An arginine, its positive charge carried on a long flexible arm, projects from one strand of our target, a putative integral membrane protein from Streptomyces. The sequence we use may be just one domain of that protein, and the binder is a minibinder of 65 residues. Every structure and binding effect that follows is computed, and none has been measured.

Target: MELVEGEIHVAPPANGEHEEMVSELSGQARDHRRDLARYTGIGLRVPGASGSGRVIPDLVLAPRGSFADRQEWHDPSPVLLAAEVTSPSTAANDRVRKIRGYARAGIPVYLVVDREAAHIVVCTRPSGDDYRQKTTYKVGDPVPLPEPVGFTLDSGQL

Starting design: DLDRFKATPDGEQFRFKAGSEYEILDLLDVTRDGDYLTFIVLIKDKETGEEEIVPATFNLKDFNQ

Co-folded model of the target and the binder:
């Protein structure tokens, strides 16, 4: 259940293919950055256009212990990476709205895995409501994730 | 209630927004009882600027085939 720029989105459970990709992303992060926790269900409060946003990225990387509490919705300040694995039903406007929320939150790296289009977009250098750099990679290619994440994703394993 | 909110299907998900007179500022709580979802939302009346915390209940079966 997410609140994205004044709109509440209710999704069914993700399918197995989506979850296989999330599992692989999480595993690669573990192999390269054992100091980071890998959250697959953490709620983040992100700035909206005039109100608040509430998002649950498919994967969040943050220092271990960043969210060791009993809250469901968190300040995103410790987040180094947020990732979304898109489905065929993901609307283009939803991607744009999420980019704004993540950029306003100052999340250094935003990763979009688009299985249908077979590409991966790495968004970096958040500024205002956008990322100043967006680099598209073909699935199968190495995907550099810059500092503060600091490793290269092997997208051939997705 | 539902007359202040619009729910529409979009692929495999559902979208809820306030009517044009209101803006959803925050989602404070969500509960599920079977096919019923209840949101506790903070809304703003765009004309008066007044804010109100209201429940909005939705039956998921209304959008399934």

That arginine is the target's Arg54, and it forms a salt bridge with the binder's Asp26. Close by, the binder's third strand makes backbone hydrogen bonds to the target's Ser52 and Arg54, while its second strand pairs with the target's backbone at Ile8 and Val10. We compare each candidate with the baseline, the best design so far.

Problem. What happens if we change aspartate 26 to lysine in the binder's third strand and phenylalanine 39 to glutamate in its fourth?

Solution. The pair is predicted to destabilize the complex severely, and we keep the starting design. No reliable pose emerges, so we can reason only from the old contacts. Asp26 paired with the target's Arg54, which a lysine would be expected to repel. Phe39 lay against the target's Met1, Ile8 and Val10, a greasy surface ill suited to a charged glutamate. Either replacement could be responsible, or both.

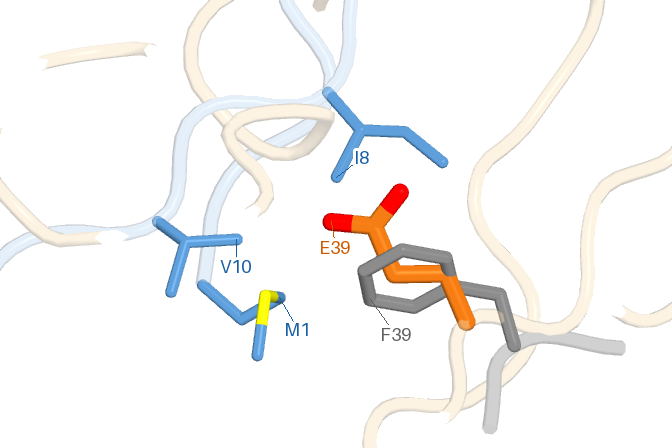
Phenylalanine 39 to glutamate is laid onto the earlier design's pose, with the old side chain gray, the new one orange and the target's Met1, Ile8 and Val10 blue. Only one of the repeated predictions is pictured each time, with dashes for its possible hydrogen bonds; the text goes by what most predictions agree on, which may be fewer bonds.

Problem. How does the design respond to glutamine 13 to isoleucine, in the second strand?

Solution. This replacement is predicted to stabilize the complex, and it enters the baseline. Gln13 rested on the target's Ala11, whereas Ile13 rests on His9. Branched side chains like isoleucine favor strands, so it may both steady this segment and offer the histidine ring a nonpolar face. Elsewhere, the binder's Leu25 gains contact with the target's Gly51, and its Asp10 is no longer close to the like-charged target Asp94. The binder's Arg15 and Phe39 give up their packing on His9 and Val10, respectively.

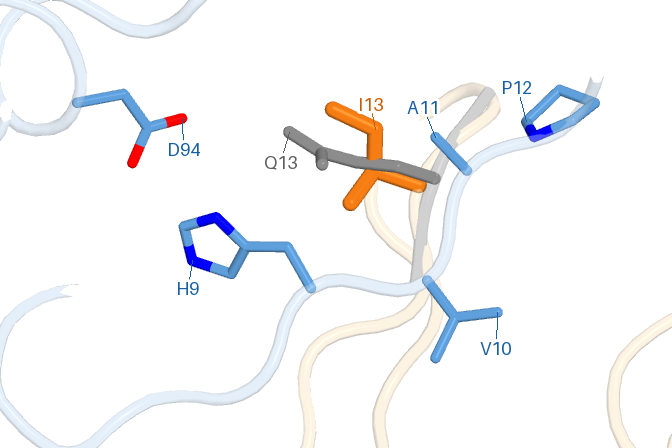
Glutamine 13 to isoleucine is shown with the target's His9, Val10, Ala11, Pro12 and Asp94.

Problem. What do we expect from lysine 44 to arginine, in the fourth strand?

Solution. Predicted stability stays about the same, and Lys44 remains. The lysine has no lasting contact with the target, and the arginine only grazes its Ser50. The charge is conserved, and so faint a touch apparently adds little.

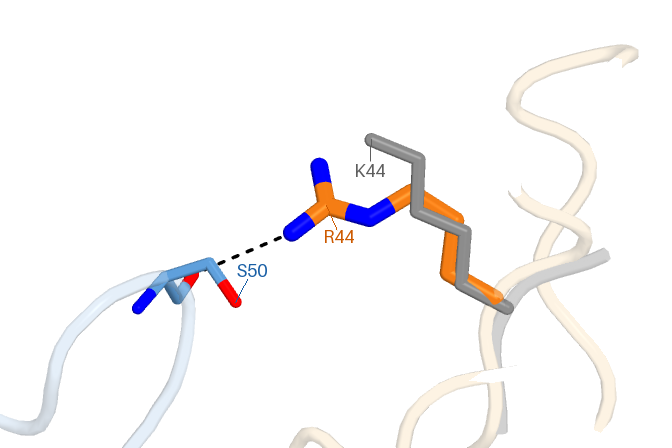
Lysine 44 to arginine appears beside the target's Ser50.

Problem. Suppose we change lysine 6 to aspartate, in the first strand. What follows?

Solution. The complex is predicted to be about as stable as before, so the baseline stands. Neither side chain holds a contact with the target, which probably explains why even a reversal of charge passes unnoticed.

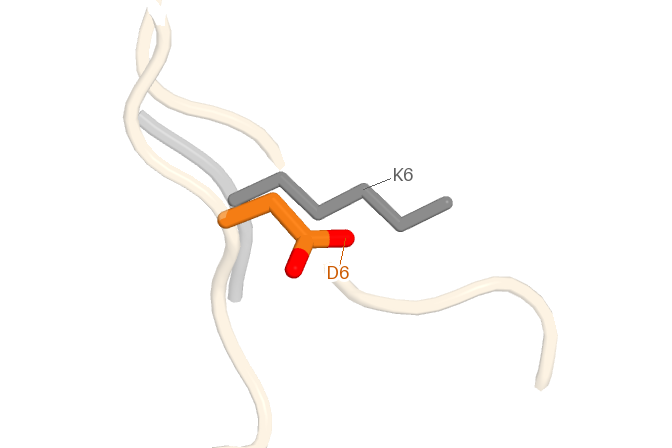
Lysine 6 to aspartate is shown with no target residue near enough to draw.

Problem. Where does glutamate 12 to asparagine, in the loop before the second strand, leave us?

Solution. It leaves the predicted stability essentially unchanged, and we do not adopt it. Both residues lean on the target's Pro12. A proline ring offers no charge to pair with, so a shorter, neutral side chain seems to serve equally well.

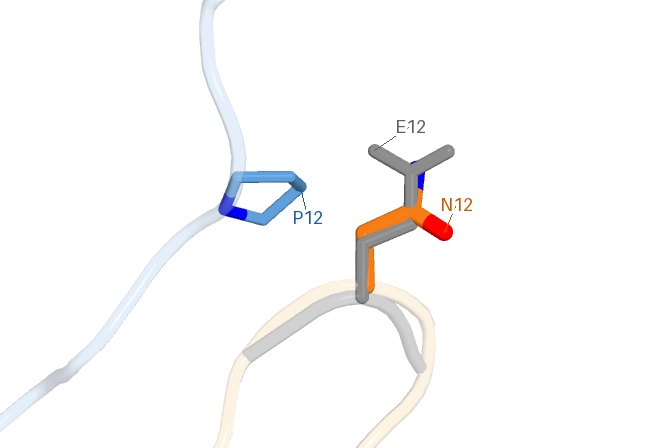
Glutamate 12 to asparagine is drawn with the target's Pro12.

Problem. And what about glutamate 12 to glutamine?

Solution. No appreciable change in stability is predicted, and Glu12 stays. Glutamine keeps the length of glutamate without its charge, and it too lies against the target's Pro12. Together, the two amides suggest that this contact needs neither the acid nor an exact length.

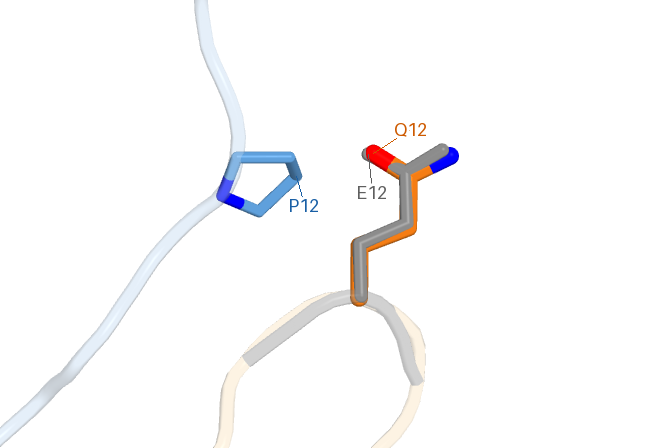
Glutamate 12 to glutamine is drawn with the target's Pro12.

Problem. What is the effect of glutamate 23 to aspartate, in the third strand?

Solution. The replacement is predicted to destabilize the complex, and we set it aside. Glu23 makes a hydrogen bond to the target's Ser50, which Asp23 merely brushes. The charge is the same but the side chain is one carbon shorter, so the likely problem is reach.

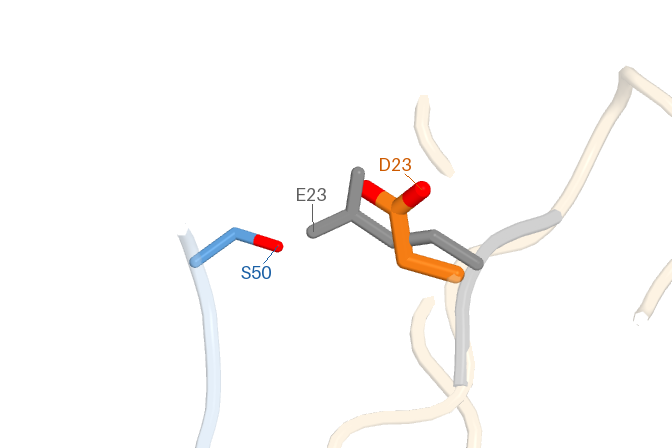
Glutamate 23 to aspartate is shown next to the target's Ser50.

Problem. How does a candidate fare with threonine 8 to tyrosine in the first strand and arginine 15 to lysine in the second?

Solution. Together they are predicted to stabilize the complex, and both are carried forward. Thr8 had no steady partner, but the longer Tyr8 forms a hydrogen bond with the target's Glu7. Arg15 had salt bridges to the target's Glu7 and Asp94 and a hydrogen bond to His9, but it also sat near the positive target Arg97. Lys15 keeps the bridge to Asp94, packs against Glu7 and His9, and is no longer close to Arg97.

Nearby, the binder's Ile13 adds contact with the target's Ala11 and Phe39 regains Val10, though the binder's Asp10 again approaches Asp94. The new hydrogen bond or relief from repulsion could each help, and this candidate cannot separate them.

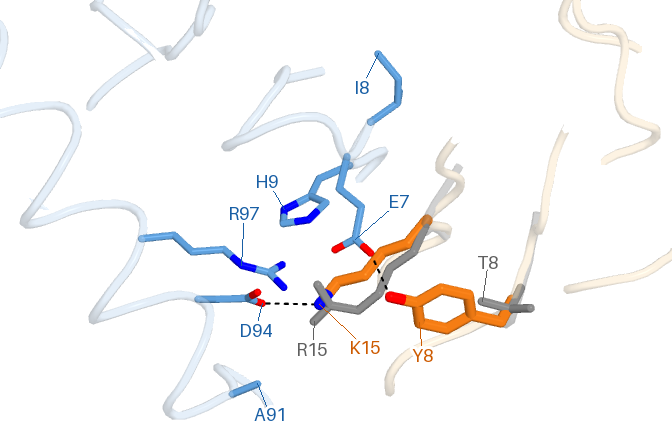
Threonine 8 to tyrosine and arginine 15 to lysine are shown among the target's Glu7, Ile8, His9, Ala91, Asp94 and Arg97.

Problem. What comes of proline 9 to lysine in the first strand, together with phenylalanine 14 to tyrosine in the second?

Solution. We obtain a candidate that is predicted to stabilize the complex, and it becomes the baseline. Position 9 has no regular target contact before or after. Tyr14 keeps the backbone hydrogen bond to the target's Val10 but loses the packing that Phe14 had there. The binder's Phe39 also stops packing on Val10, and its Lys17 on the target's Glu7.

These contacts do not explain the gain. Removing a proline, which lacks a backbone hydrogen to donate, might help the first strand, but neither replacement is tested alone.

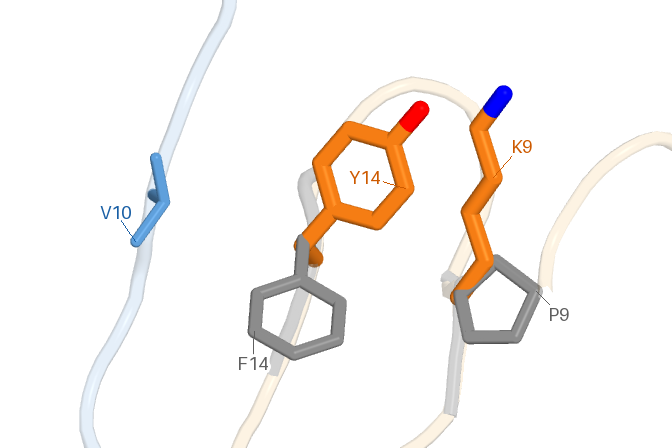
Proline 9 to lysine and phenylalanine 14 to tyrosine are shown with the target's Val10.

Problem. What does aspartate 26 to asparagine do in the third strand?

Solution. It is predicted to destabilize the complex sharply, so Asp26 stays. The aspartate packs against the target's Ser52 and forms the salt bridge with Arg54. Asparagine, nearly the same shape but neutral, manages only a hydrogen bond to the arginine. The binder's Leu25 also loses the target's Gly51, and Leu27 loses its backbone hydrogen bond to Arg54. We can infer that the charged pair helps hold this stretch of strand in place.

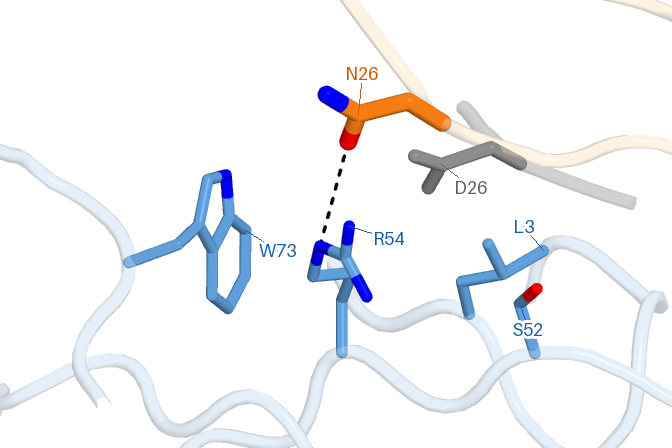
Aspartate 26 to asparagine is shown with the target's Leu3, Ser52, Arg54 and Trp73.

Problem. What should we expect of valine 30 to alanine in the third strand, with proline 55 to lysine in the fifth?

Solution. The prediction is for little change in stability, and neither replacement is kept. Ala30 still touches the target's Met1, as Val30 does, perhaps because a flexible methionine can adapt to a smaller partner. Neither residue at position 55 engages the target steadily.

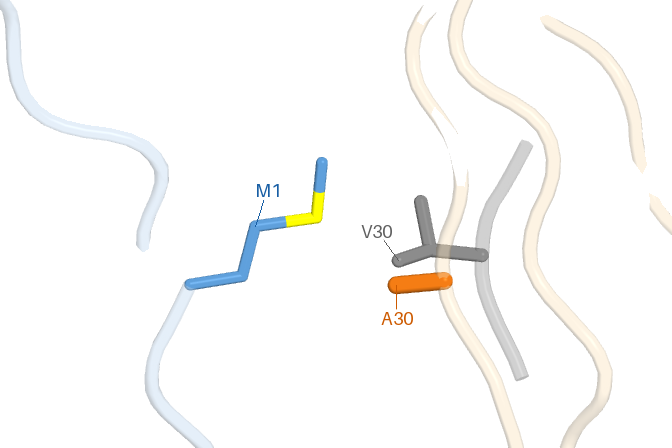
Valine 30 to alanine appears with the target's Met1.

Problem. How does aspartate 26 to glutamate compare with the baseline?

Solution. This replacement is predicted to destabilize the complex greatly, and it is dropped. Glu26 still forms the salt bridge with the target's Arg54, but no longer packs against Ser52. The binder's Glu23 loses its hydrogen bond to the target's Ser50, Leu25 leaves Gly51, and Ile24 shifts from Gly6 to Leu3 and Ile8. The binder's Lys15 also comes near the like-charged target Arg97.

The extra carbon seems to preserve the bridge at the cost of displacing its neighbors. Asparagine has the size and glutamate the charge, yet the position appears to need both.

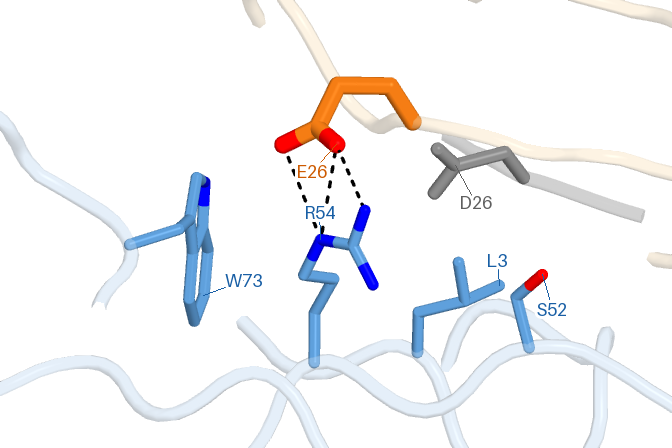
Aspartate 26 to glutamate is shown with the target's Leu3, Ser52, Arg54 and Trp73.

Problem. What happens with phenylalanine 63 to isoleucine, in a loop near the binder's C-terminus?

Solution. Isoleucine here is predicted to stabilize the complex, and it joins the baseline. Neither residue keeps a contact with the target, so the interface offers no explanation. An effect on the binder's own fold is possible, but that is conjecture.

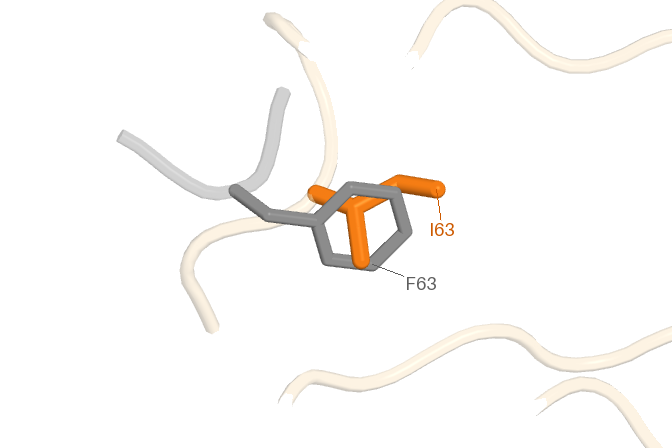
Phenylalanine 63 to isoleucine is shown with no target residue within drawing range.

Problem. What if we combine lysine 6 to aspartate with valine 30 to alanine?

Solution. Predicted stability holds roughly level, and the baseline is retained. Position 6 still makes no steady contact, and Ala30 still meets the target's Met1. Since Asp6 alone made no clear difference earlier, the alanine is probably neutral too.

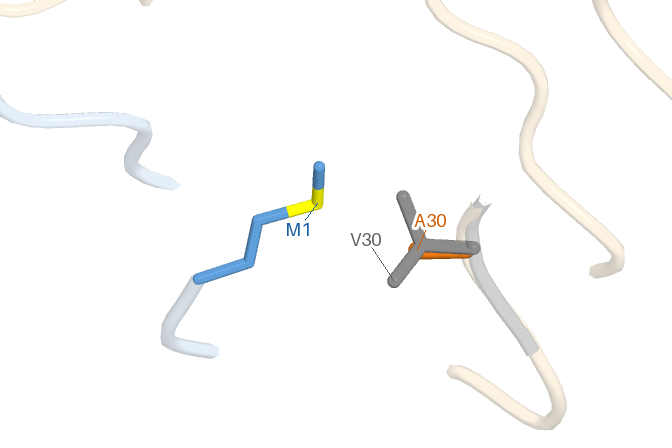
Valine 30 to alanine is drawn against the target's Met1.

Problem. How does leucine 37 to methionine, in the fourth strand, affect the complex?

Solution. It is predicted neither to stabilize nor to destabilize it noticeably, and we keep Leu37. The leucine packs against the target's Val10, while the longer methionine reaches Met1 as well. Both suit this nonpolar surface, and an added contact need not bring a gain.

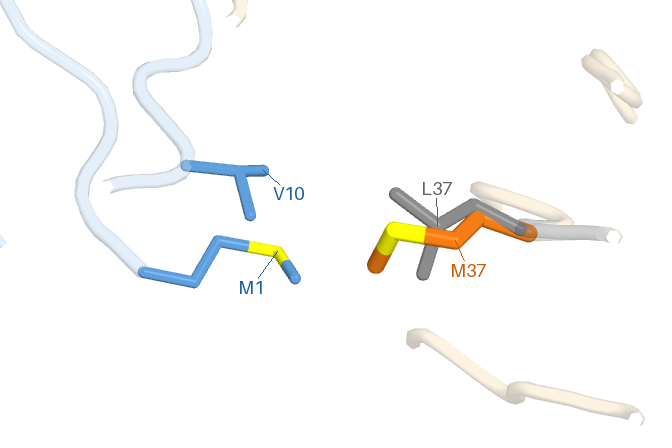
Leucine 37 to methionine is shown with the target's Met1 and Val10.

Problem. What is the result of tyrosine 8 to histidine, in the first strand?

Solution. The computed stability hardly moves, and Tyr8 stays. The tyrosine packs against the target's Glu7 and hydrogen bonds to it, whereas histidine scarcely reaches it. This cautions us against crediting that hydrogen bond for the earlier gain from Tyr8 and Lys15.

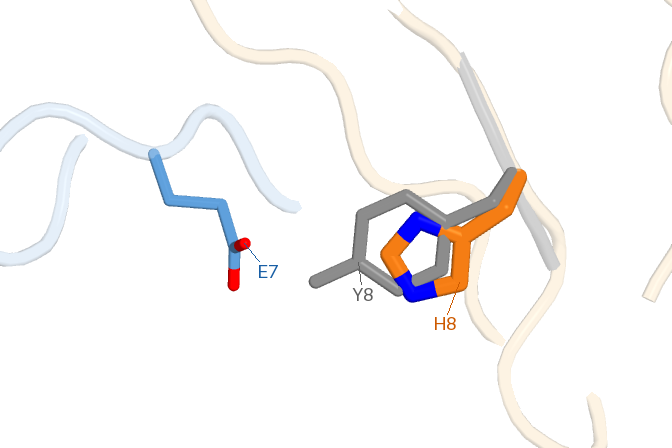
Tyrosine 8 to histidine appears beside the target's Glu7.

The best design overall carries Tyr8, Lys9, Ile13, Tyr14, Lys15 and Ile63. It is predicted to form a far more stable complex than the starting design, with a confidently modelled interface.

Final design: DLDRFKAYKDGEIYKFKAGSEYEILDLLDVTRDGDYLTFIVLIKDKETGEEEIVPATFNLKDINQ

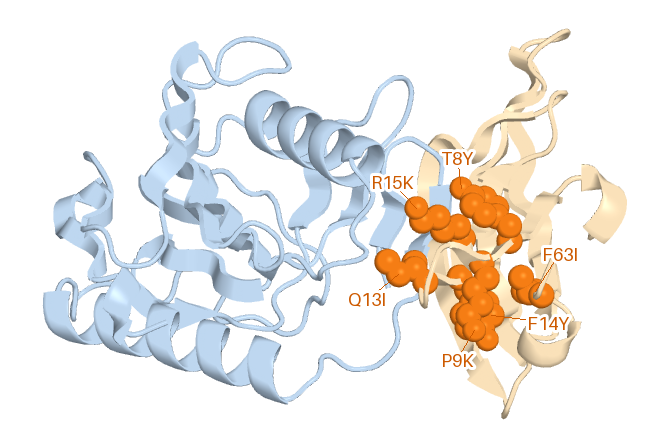
The whole final complex shows the target in pale blue, the binder in pale orange and the side chains that differ from the start as orange spheres.

So what does this target want? The predictions favor a binder that pairs its backbone with two stretches of the target, using binder positions 14 and 16 against Val10 and Ile8, and 25 and 27 against Ser52 and Arg54. Above all, they favor aspartate at 26 facing Arg54, along with a glutamate at 23 that can reach Ser50. The binder's nonpolar Phe16, Leu27, Val30, Leu37 and Phe39 cover the target's Met1, Leu3, Ile8 and Val10, and isoleucine suits position 13 beside His9 and Ala11.

Lysine at 15, facing the target's Asp94, is favored in company with Tyr8, as is Tyr14 with Lys9. Ile63 helps for reasons the contacts leave open, while binder positions 6, 8, 12, 30, 37, 44 and 55 tolerate the alternatives tried. The predictions argue against shortening Glu23, against neutralizing or lengthening Asp26, and against combining a positive charge at 26 with an acid at 39.